# Single replacements in a minibinder against a Burkholderiales DNA-binding protein

The starting design was a helical minibinder of 94 residues, modelled with its first and third helices against a DNA-binding protein from Burkholderiales. All structures and binding outcomes described here were predicted by computation, and none was measured.

Target sequence: MRLTRFSDIGLRVLMYLAREQRSPAVTVAEVACQFDISHNHLVKVVGAMAKLGWIDALRGRHGGISLAVPADRLRIGDVLQVLEGRGEAGDCQGLICRQAGDCGLRQALRGGMQAFYAAMNRHTLADIVSGDTGELIVGMHRKFLVRELREES

Starting binder sequence: SAKARKSIVGQAEFMLFIAQAIMEAYKEKLKAGKASKKKQKQIRKALKQLKKHEKDLKKLLKNAGGDLAKLQKIHKKLQKQIGKAYAQAKKLLA

The predicted pose of the binder on its target:
């Protein structure tokens, strides 16, 4: 199973913001650089997550992005279900299940997707960024800030 | 709570790393001797202030078991100070 690019970017942003409440603030440009994501794609994802109330995005010279909700309150299954959209798994166009109101394949796919989201909901964003993953993220923040400090503009 | 205290400690450790990285970069700039006398004076003043912030961060970490409300207040102040110090360093090291 593959996540959409939109969901993958969204998770990467949330994980990056979850470990450090930064001063100086994390910018969209920083995240784009760190994950090699086009600025246009990242702006779309950040805008969507800001609208959902998951992140704060402040404009201006001192602006940046940060989590708006504690990382231990964001369940990964709920996040993924929203980012992947509300469409049903598998479009039954051309199948015979119209007469039954619900076809066996659609039910099986829906059940499988709900089981996936339920399994992912055993984890919060805080859980995902703990341990070795958290240390890698801290290292990414440290390397970026040191590089920016020594970079001539 | 225990979670809030742990978060303050982690963020203070991160800020301490940043302060020390800035101080090392300043020392390297001064050692290279290429900056003007005026810029060298600004860097030495910034180093002195940053050493004070480093001491305050170490004290916060040493007293991490203390009153949570006081820790949060001190942490918020230091977070602003380190952010300003980083922005200043980007200008002085340019």
């Amino acid at each position: 199973m593959r996540l959409t690019r939109f969901s993958d970017i969204g998770l990467r942003v949330l994980m990056y913001l979850a470990r450090e409440q930064r001063s100086p603030a994390v910018t969209v440009a920083e995240v784009a650089c760190q994950f090699d994501i086009s600025h246009n794609h990242l702006v779309k994802v950040v805008g969507a997550m800001a609208k959902l109330g998951w992140i704060d995005a402040l404009r201006g010279r001192h602006g940046g992005i940060s989590l708006a909700v504690p990382a231990d309150r964001l369940r990964i299954g709920d996040v993924l279900q929203v980012l992947e959209g509300r469409g049903e798994a598998g479009d039954c166009q051309g199948l015979i299940c119209r007469q039954a109101g619900d076809c066996g394949l659609r039910q099986a796919l829906r059940g499988g997707m709900q089981a996936f989201y339920a399994a992912m909901n055993r984890h919060t964003l805080a859980d995902i960024v703990s341990g070795d993953t958290g240390e890698l993220i801290v290292g990414m923040h440290r390397k970026f800030l040191v590089r920016e400090l020594r970079e001539e503009s | 709570s225990a979670k809030a205290r742990k978060s303050i400690v982690g963020q203070a450790e991160f800020m301490l790393f940043i302060a020390q990285a800035i101080m090392e970069a300043y020392k390297e700039k001064l050692k290279a001797g290429k900056a003007s006398k005026k810029k060298q004076k600004q860097i030495r003043k910034a180093l002195k202030q940053l050493k004070k912030h480093e001491k305050d961060l170490k004290k916060l970490l040493k007293n991490a078991g203390g009153d949570l409300a006081k820790l949060q207040k001190i942490h918020k102040k230091l977070q602003k100070q380190i952010g300003k110090a980083y922005a200043q360093a980007k200008k002085l090291l340019a």

The site consisted mainly of a target loop around E20 to P24 and a target helix that included H141 to R150. From binder helix 1, F14 spanned these elements, touching target E20, R22, H141, R142 and L145. Binder F17 lay against target R142 and V146, binder I18 against target L145, and binder I22 against target L149.

From binder helix 3, Q79 engaged the target loop, Y86 sat between the loop and the helix, and L93 met target L149. Salt bridges joined binder K3, E28 and K90 to target D72, R150 and E148, respectively. Each round made one replacement in the running best, which was initially this design.

## Round 1: Y86I

With Y86I in place, the binder was predicted to underperform the running best by a wide margin. The tyrosine on helix 3 had rested against target P24, L145 and L149 and hydrogen-bonded to the backbone of those leucines. The variant could not be placed reliably on the target. Isoleucine is shorter and has no hydroxyl, so it probably supplied neither the reach nor the polar contacts.

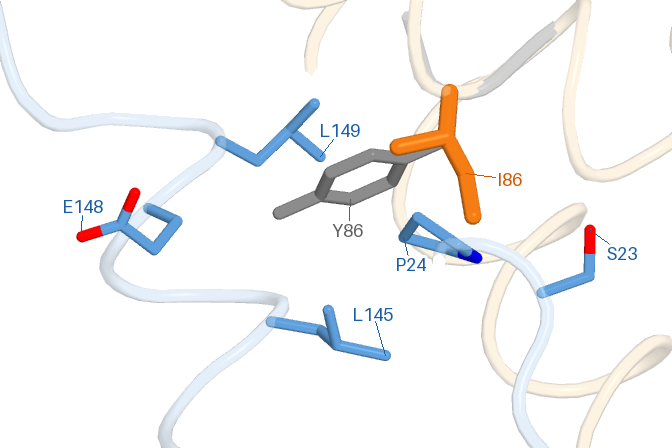
Y86I overlaid on the earlier design's pose, with the old side chain in gray, the new one in orange, and target S23, P24, L145, E148 and L149 in blue. Dashes in these pictures mark polar contacts in a single prediction; a bond that most other predictions lack is treated as absent in the text.

## Round 2: E28W

The E28W change hurt predicted binding. The glutamate on helix 1 had formed a salt bridge with target R150, whereas tryptophan found no lasting partner. Elsewhere, the backbone of binder G83 gained a hydrogen bond to target S23, and binder Y86 lost its bond to the target L149 backbone. Removal of the charge pair was the likeliest cost.

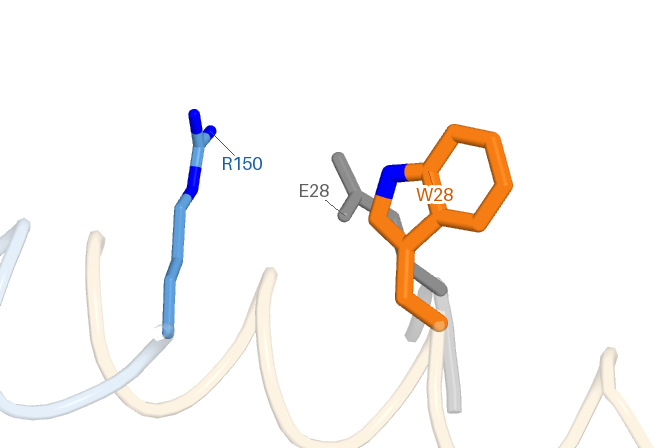
E28W beside target R150.

## Round 3: A19V

The A19V variant was predicted to associate about as readily as the running best, and it was not carried forward. Neither alanine nor valine at this helix 1 position made persistent contact with the target, which may explain the tolerance. The hydrogen bond from the binder G83 backbone to target S23 appeared again, without evident benefit.

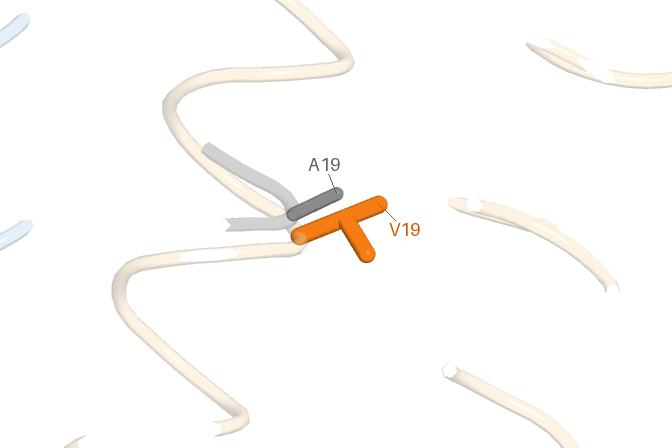
A19V, with no target residue near enough to be drawn.

## Round 4: G83L

Under G83L, computed affinity for the target fell sharply. The glycine on helix 3 had only grazed target S23 and P24, and with leucine no dependable binding arrangement emerged. Having no side chain, glycine probably let the helix approach the target loop more closely than a branched residue could.

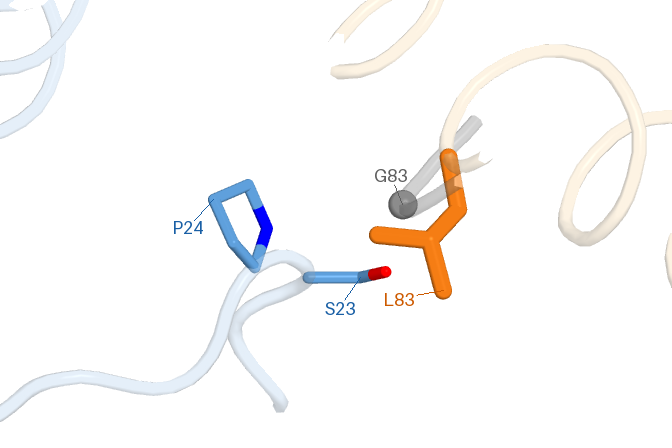
G83L with target S23 and P24.

## Round 5: Q88L

With Q88L in place, the modelled binder appeared to match the running best, which was retained. This helix 3 position had no consistent target contact before or after the replacement. Binder Y86 again lost its hydrogen bond to the target L149 backbone, so that particular bond seemed dispensable.

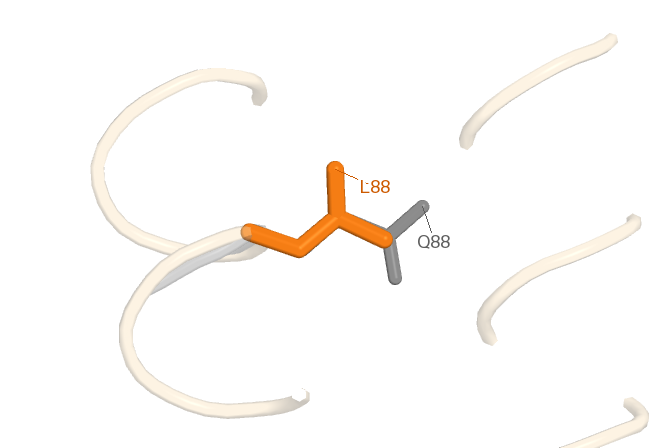
Q88L, shown without target residues because none lay close by.

## Round 6: G83M

The G83M change weakened predicted binding. Methionine brushed target S23 but lacked glycine's light contact with target P24, and the bond from binder Y86 to the target L149 backbone was lost. The penalty was smaller than with leucine, perhaps because a flexible, unbranched chain can bend away from a tight space. Both results suggested little room at this position.

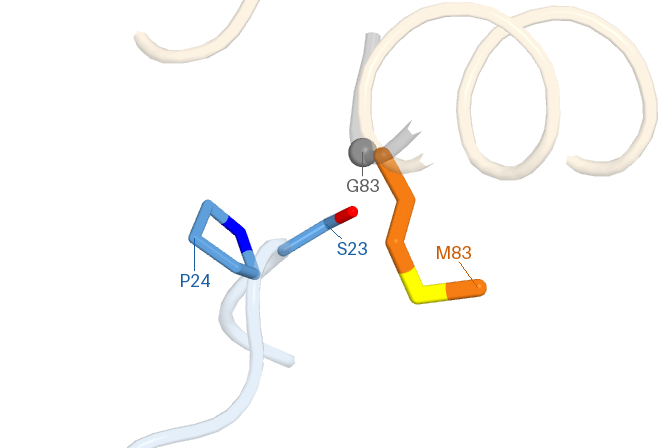
G83M next to target S23 and P24.

## Round 7: F14Y

The F14Y variant was expected to associate far less readily than the running best. The ring on helix 1 still touched target R22, H141, R142 and L145, but exchanged target E20 for R19. Binder K90 gained contact with target E152, while binder Y86 lost its bond to the target L149 backbone. These modest shifts did not explain so large a drop. One possibility was that the added hydroxyl became buried without a hydrogen-bonding partner.

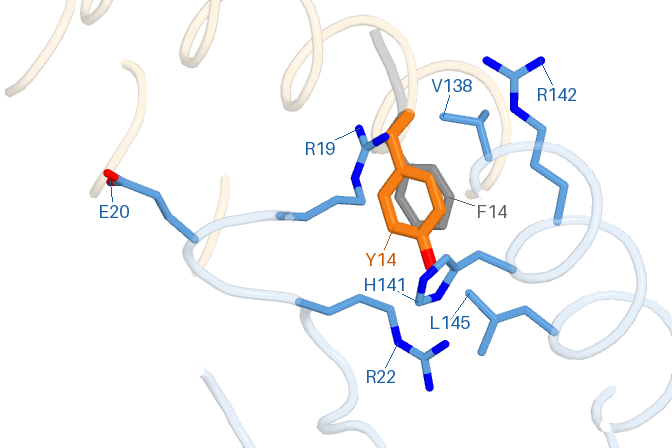
F14Y among target R19, E20, R22, V138, H141, R142 and L145.

## Round 8: K90Y

Under K90Y, predicted affinity dropped steeply. The lysine on helix 3 had formed a salt bridge with target E148, and the variant's position on the target was left uncertain. A rigid, neutral ring was presumably a poor substitute for a flexible, positive side chain beside this acidic patch.

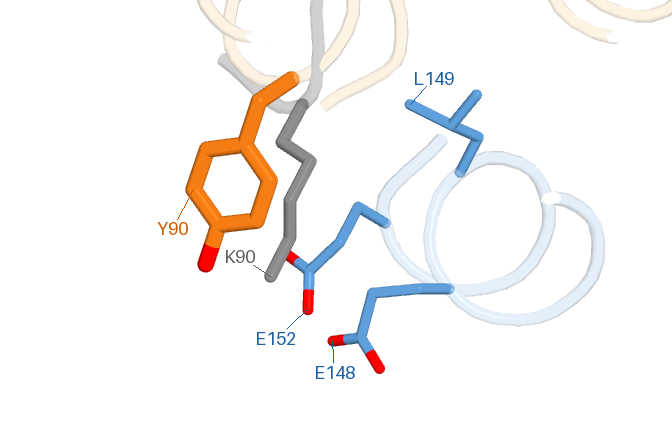
K90Y with target E148, L149 and E152.

## Round 9: G10N

With G10N in place, the binder was predicted to outbind the running best, and it took over that role. The glycine on helix 1 had made no stable target contact, and asparagine only skimmed target R19. More changed nearby: binder S7 and Q11 settled against target E20, with S7 also forming a hydrogen bond to it. Binder F14 lost contact with target E20, and binder Y86 lost its bond to the target L149 backbone. The benefit may therefore have been indirect, arising from a better fit between the target loop and this polar stretch of helix.

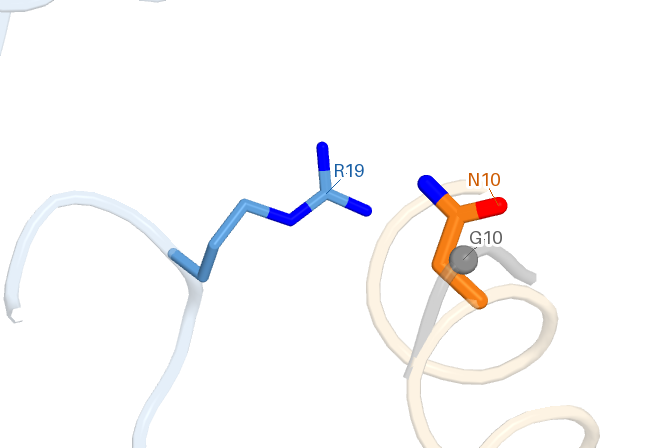
G10N near target R19.

## Round 10: Y86Q

The Y86Q change, made on the G10N design, severely impaired predicted binding. Tyrosine had retained its contacts with target P24, L145 and L149 and its hydrogen bond to the L145 backbone, whereas glutamine yielded no trustworthy complex. Since neither a polar nor an aliphatic substitute sufficed, the position seemed to need the aromatic ring, possibly together with its hydroxyl.

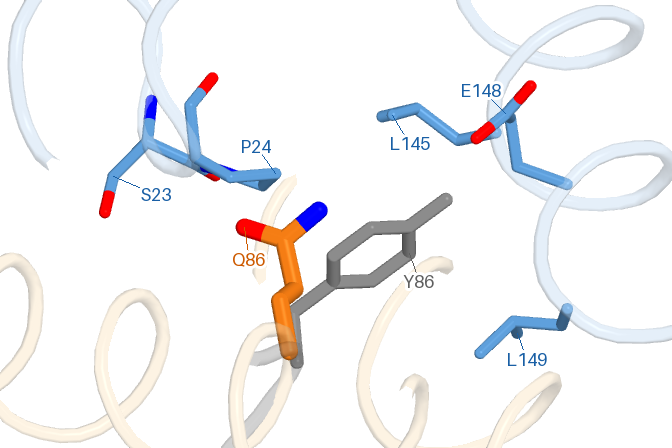
Y86Q overlaid on the earlier design's pose, with target S23, P24, L145, E148 and L149.

## Round 11: Q79F

The Q79F variant was predicted to associate more readily than the running best, and the replacement was carried forward with G10N. The glutamine on helix 3 had hydrogen-bonded to the target Q21 backbone and touched target S23. Phenylalanine gave up that bond but lay along target Q21, R22 and S23, and its own backbone remained bonded to S23. Binder N10 now contacted and hydrogen-bonded to target E20, while binder S7 no longer nestled against that residue. Broader coverage of the loop by a flat ring plausibly outweighed the lost bond.

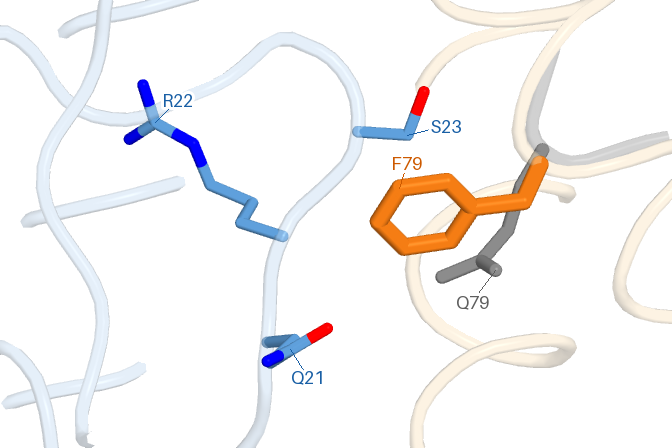
Q79F alongside target Q21, R22 and S23.

## Round 12: M15Y

Under M15Y, computed affinity went down relative to G10N/Q79F. In that design, the methionine on helix 1 rested on target S23, whereas tyrosine made only glancing contact with target Q21 and S23. Binder N10 lost its packing and hydrogen bond with target E20, and binder Q11 parted from target Q21. The stiffer, wider side chain may have unsettled the loop.

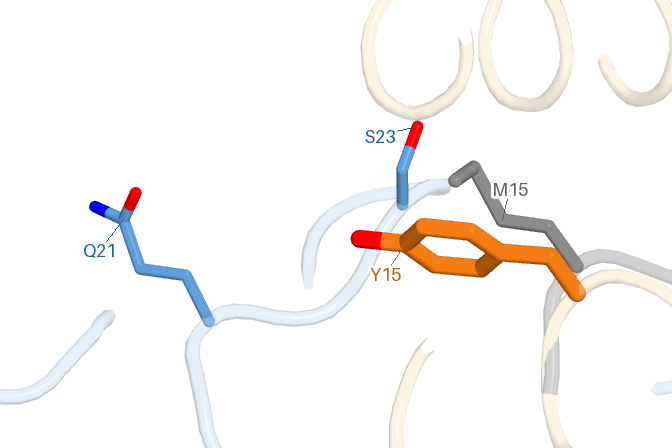
M15Y with target Q21 and S23.

## Round 13: M15W

With M15W in place, the modelled binder fell short of the running best. Tryptophan kept the contact with target S23, and binder F14 regained target E20. However, binder S7 and N10 lost their hydrogen bonds to target E20, and N10 also lost its packing there. As with tyrosine, an aromatic residue at this position appeared to disturb the neighbouring polar contacts.

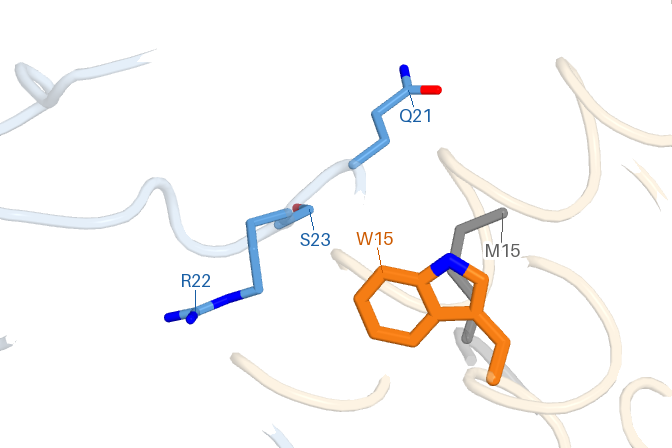
M15W beside target Q21, R22 and S23.

## Round 14: I22F

The I22F change greatly reduced predicted binding. The isoleucine on helix 1 had leaned on target L149, which binder Y86 and L93 also contacted, and no well-defined complex was obtained with phenylalanine. Both side chains are hydrophobic, so the likely problem was the size or shape of the ring within this cluster.

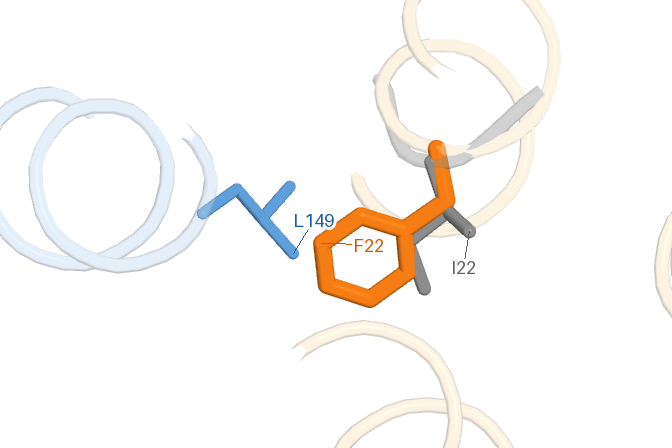
I22F overlaid on the earlier design's pose, with target L149.

## Round 15: I82N

The I82N variant was expected to associate more readily than the running best, and the replacement was kept. The isoleucine on helix 3 had scarcely reached target S23, whereas asparagine formed a hydrogen bond to that residue's backbone. Loops often leave backbone groups free to pair, which probably made a short amide more useful here than a hydrocarbon.

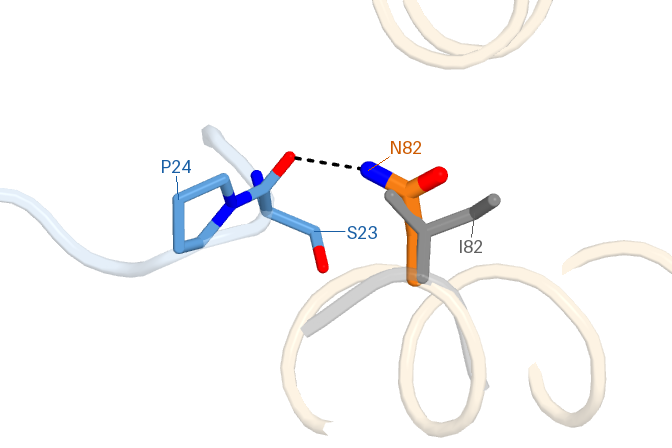
I82N with target S23 and P24.

## Final design and interface preferences

The best design overall was G10N/Q79F/I82N. Its predicted binding was far better than that of the starting design, and its interface was modelled with confidence.

Final binder sequence: SAKARKSIVNQAEFMLFIAQAIMEAYKEKLKAGKASKKKQKQIRKALKQLKKHEKDLKKLLKNAGGDLAKLQKIHKKLFKQNGKAYAQAKKLLA

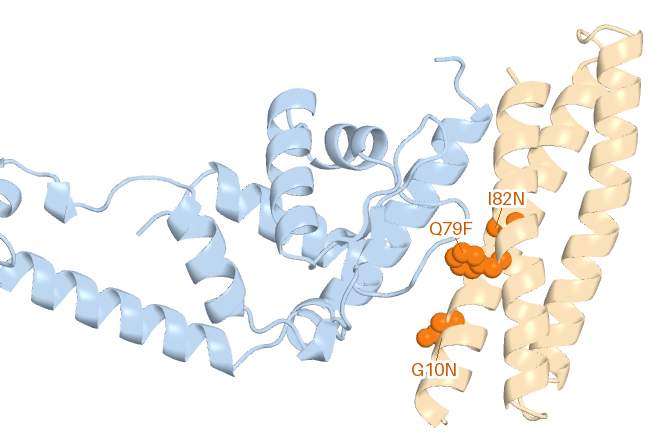
The whole final complex, with the target in pale blue, the binder in pale orange and the G10N/Q79F/I82N side chains as orange spheres.

Against the target helix, the predictions favored a closely fitted hydrophobic face, with phenylalanine at binder position 14, isoleucine at 22 and tyrosine at 86. Binder F17, I18 and L93 completed this face but were not varied. At its margins, the preferred residues were a positive binder K90 opposite target E148 and a negative binder E28 opposite target R150.

Along the target loop, the predictions favored asparagine at binder position 10 near target E20, phenylalanine at 79 across target Q21 to S23, and asparagine at 82 to pair with the target S23 backbone. Glycine at binder position 83 and methionine at 15 were preferred to the alternatives tried. The predictions argued against giving the binder bulk at 83, aromatic rings at 15 or 22, or a hydroxyl at 14, and against removing the ring at 86 or trading the charges at 28 and 90 for aromatic side chains.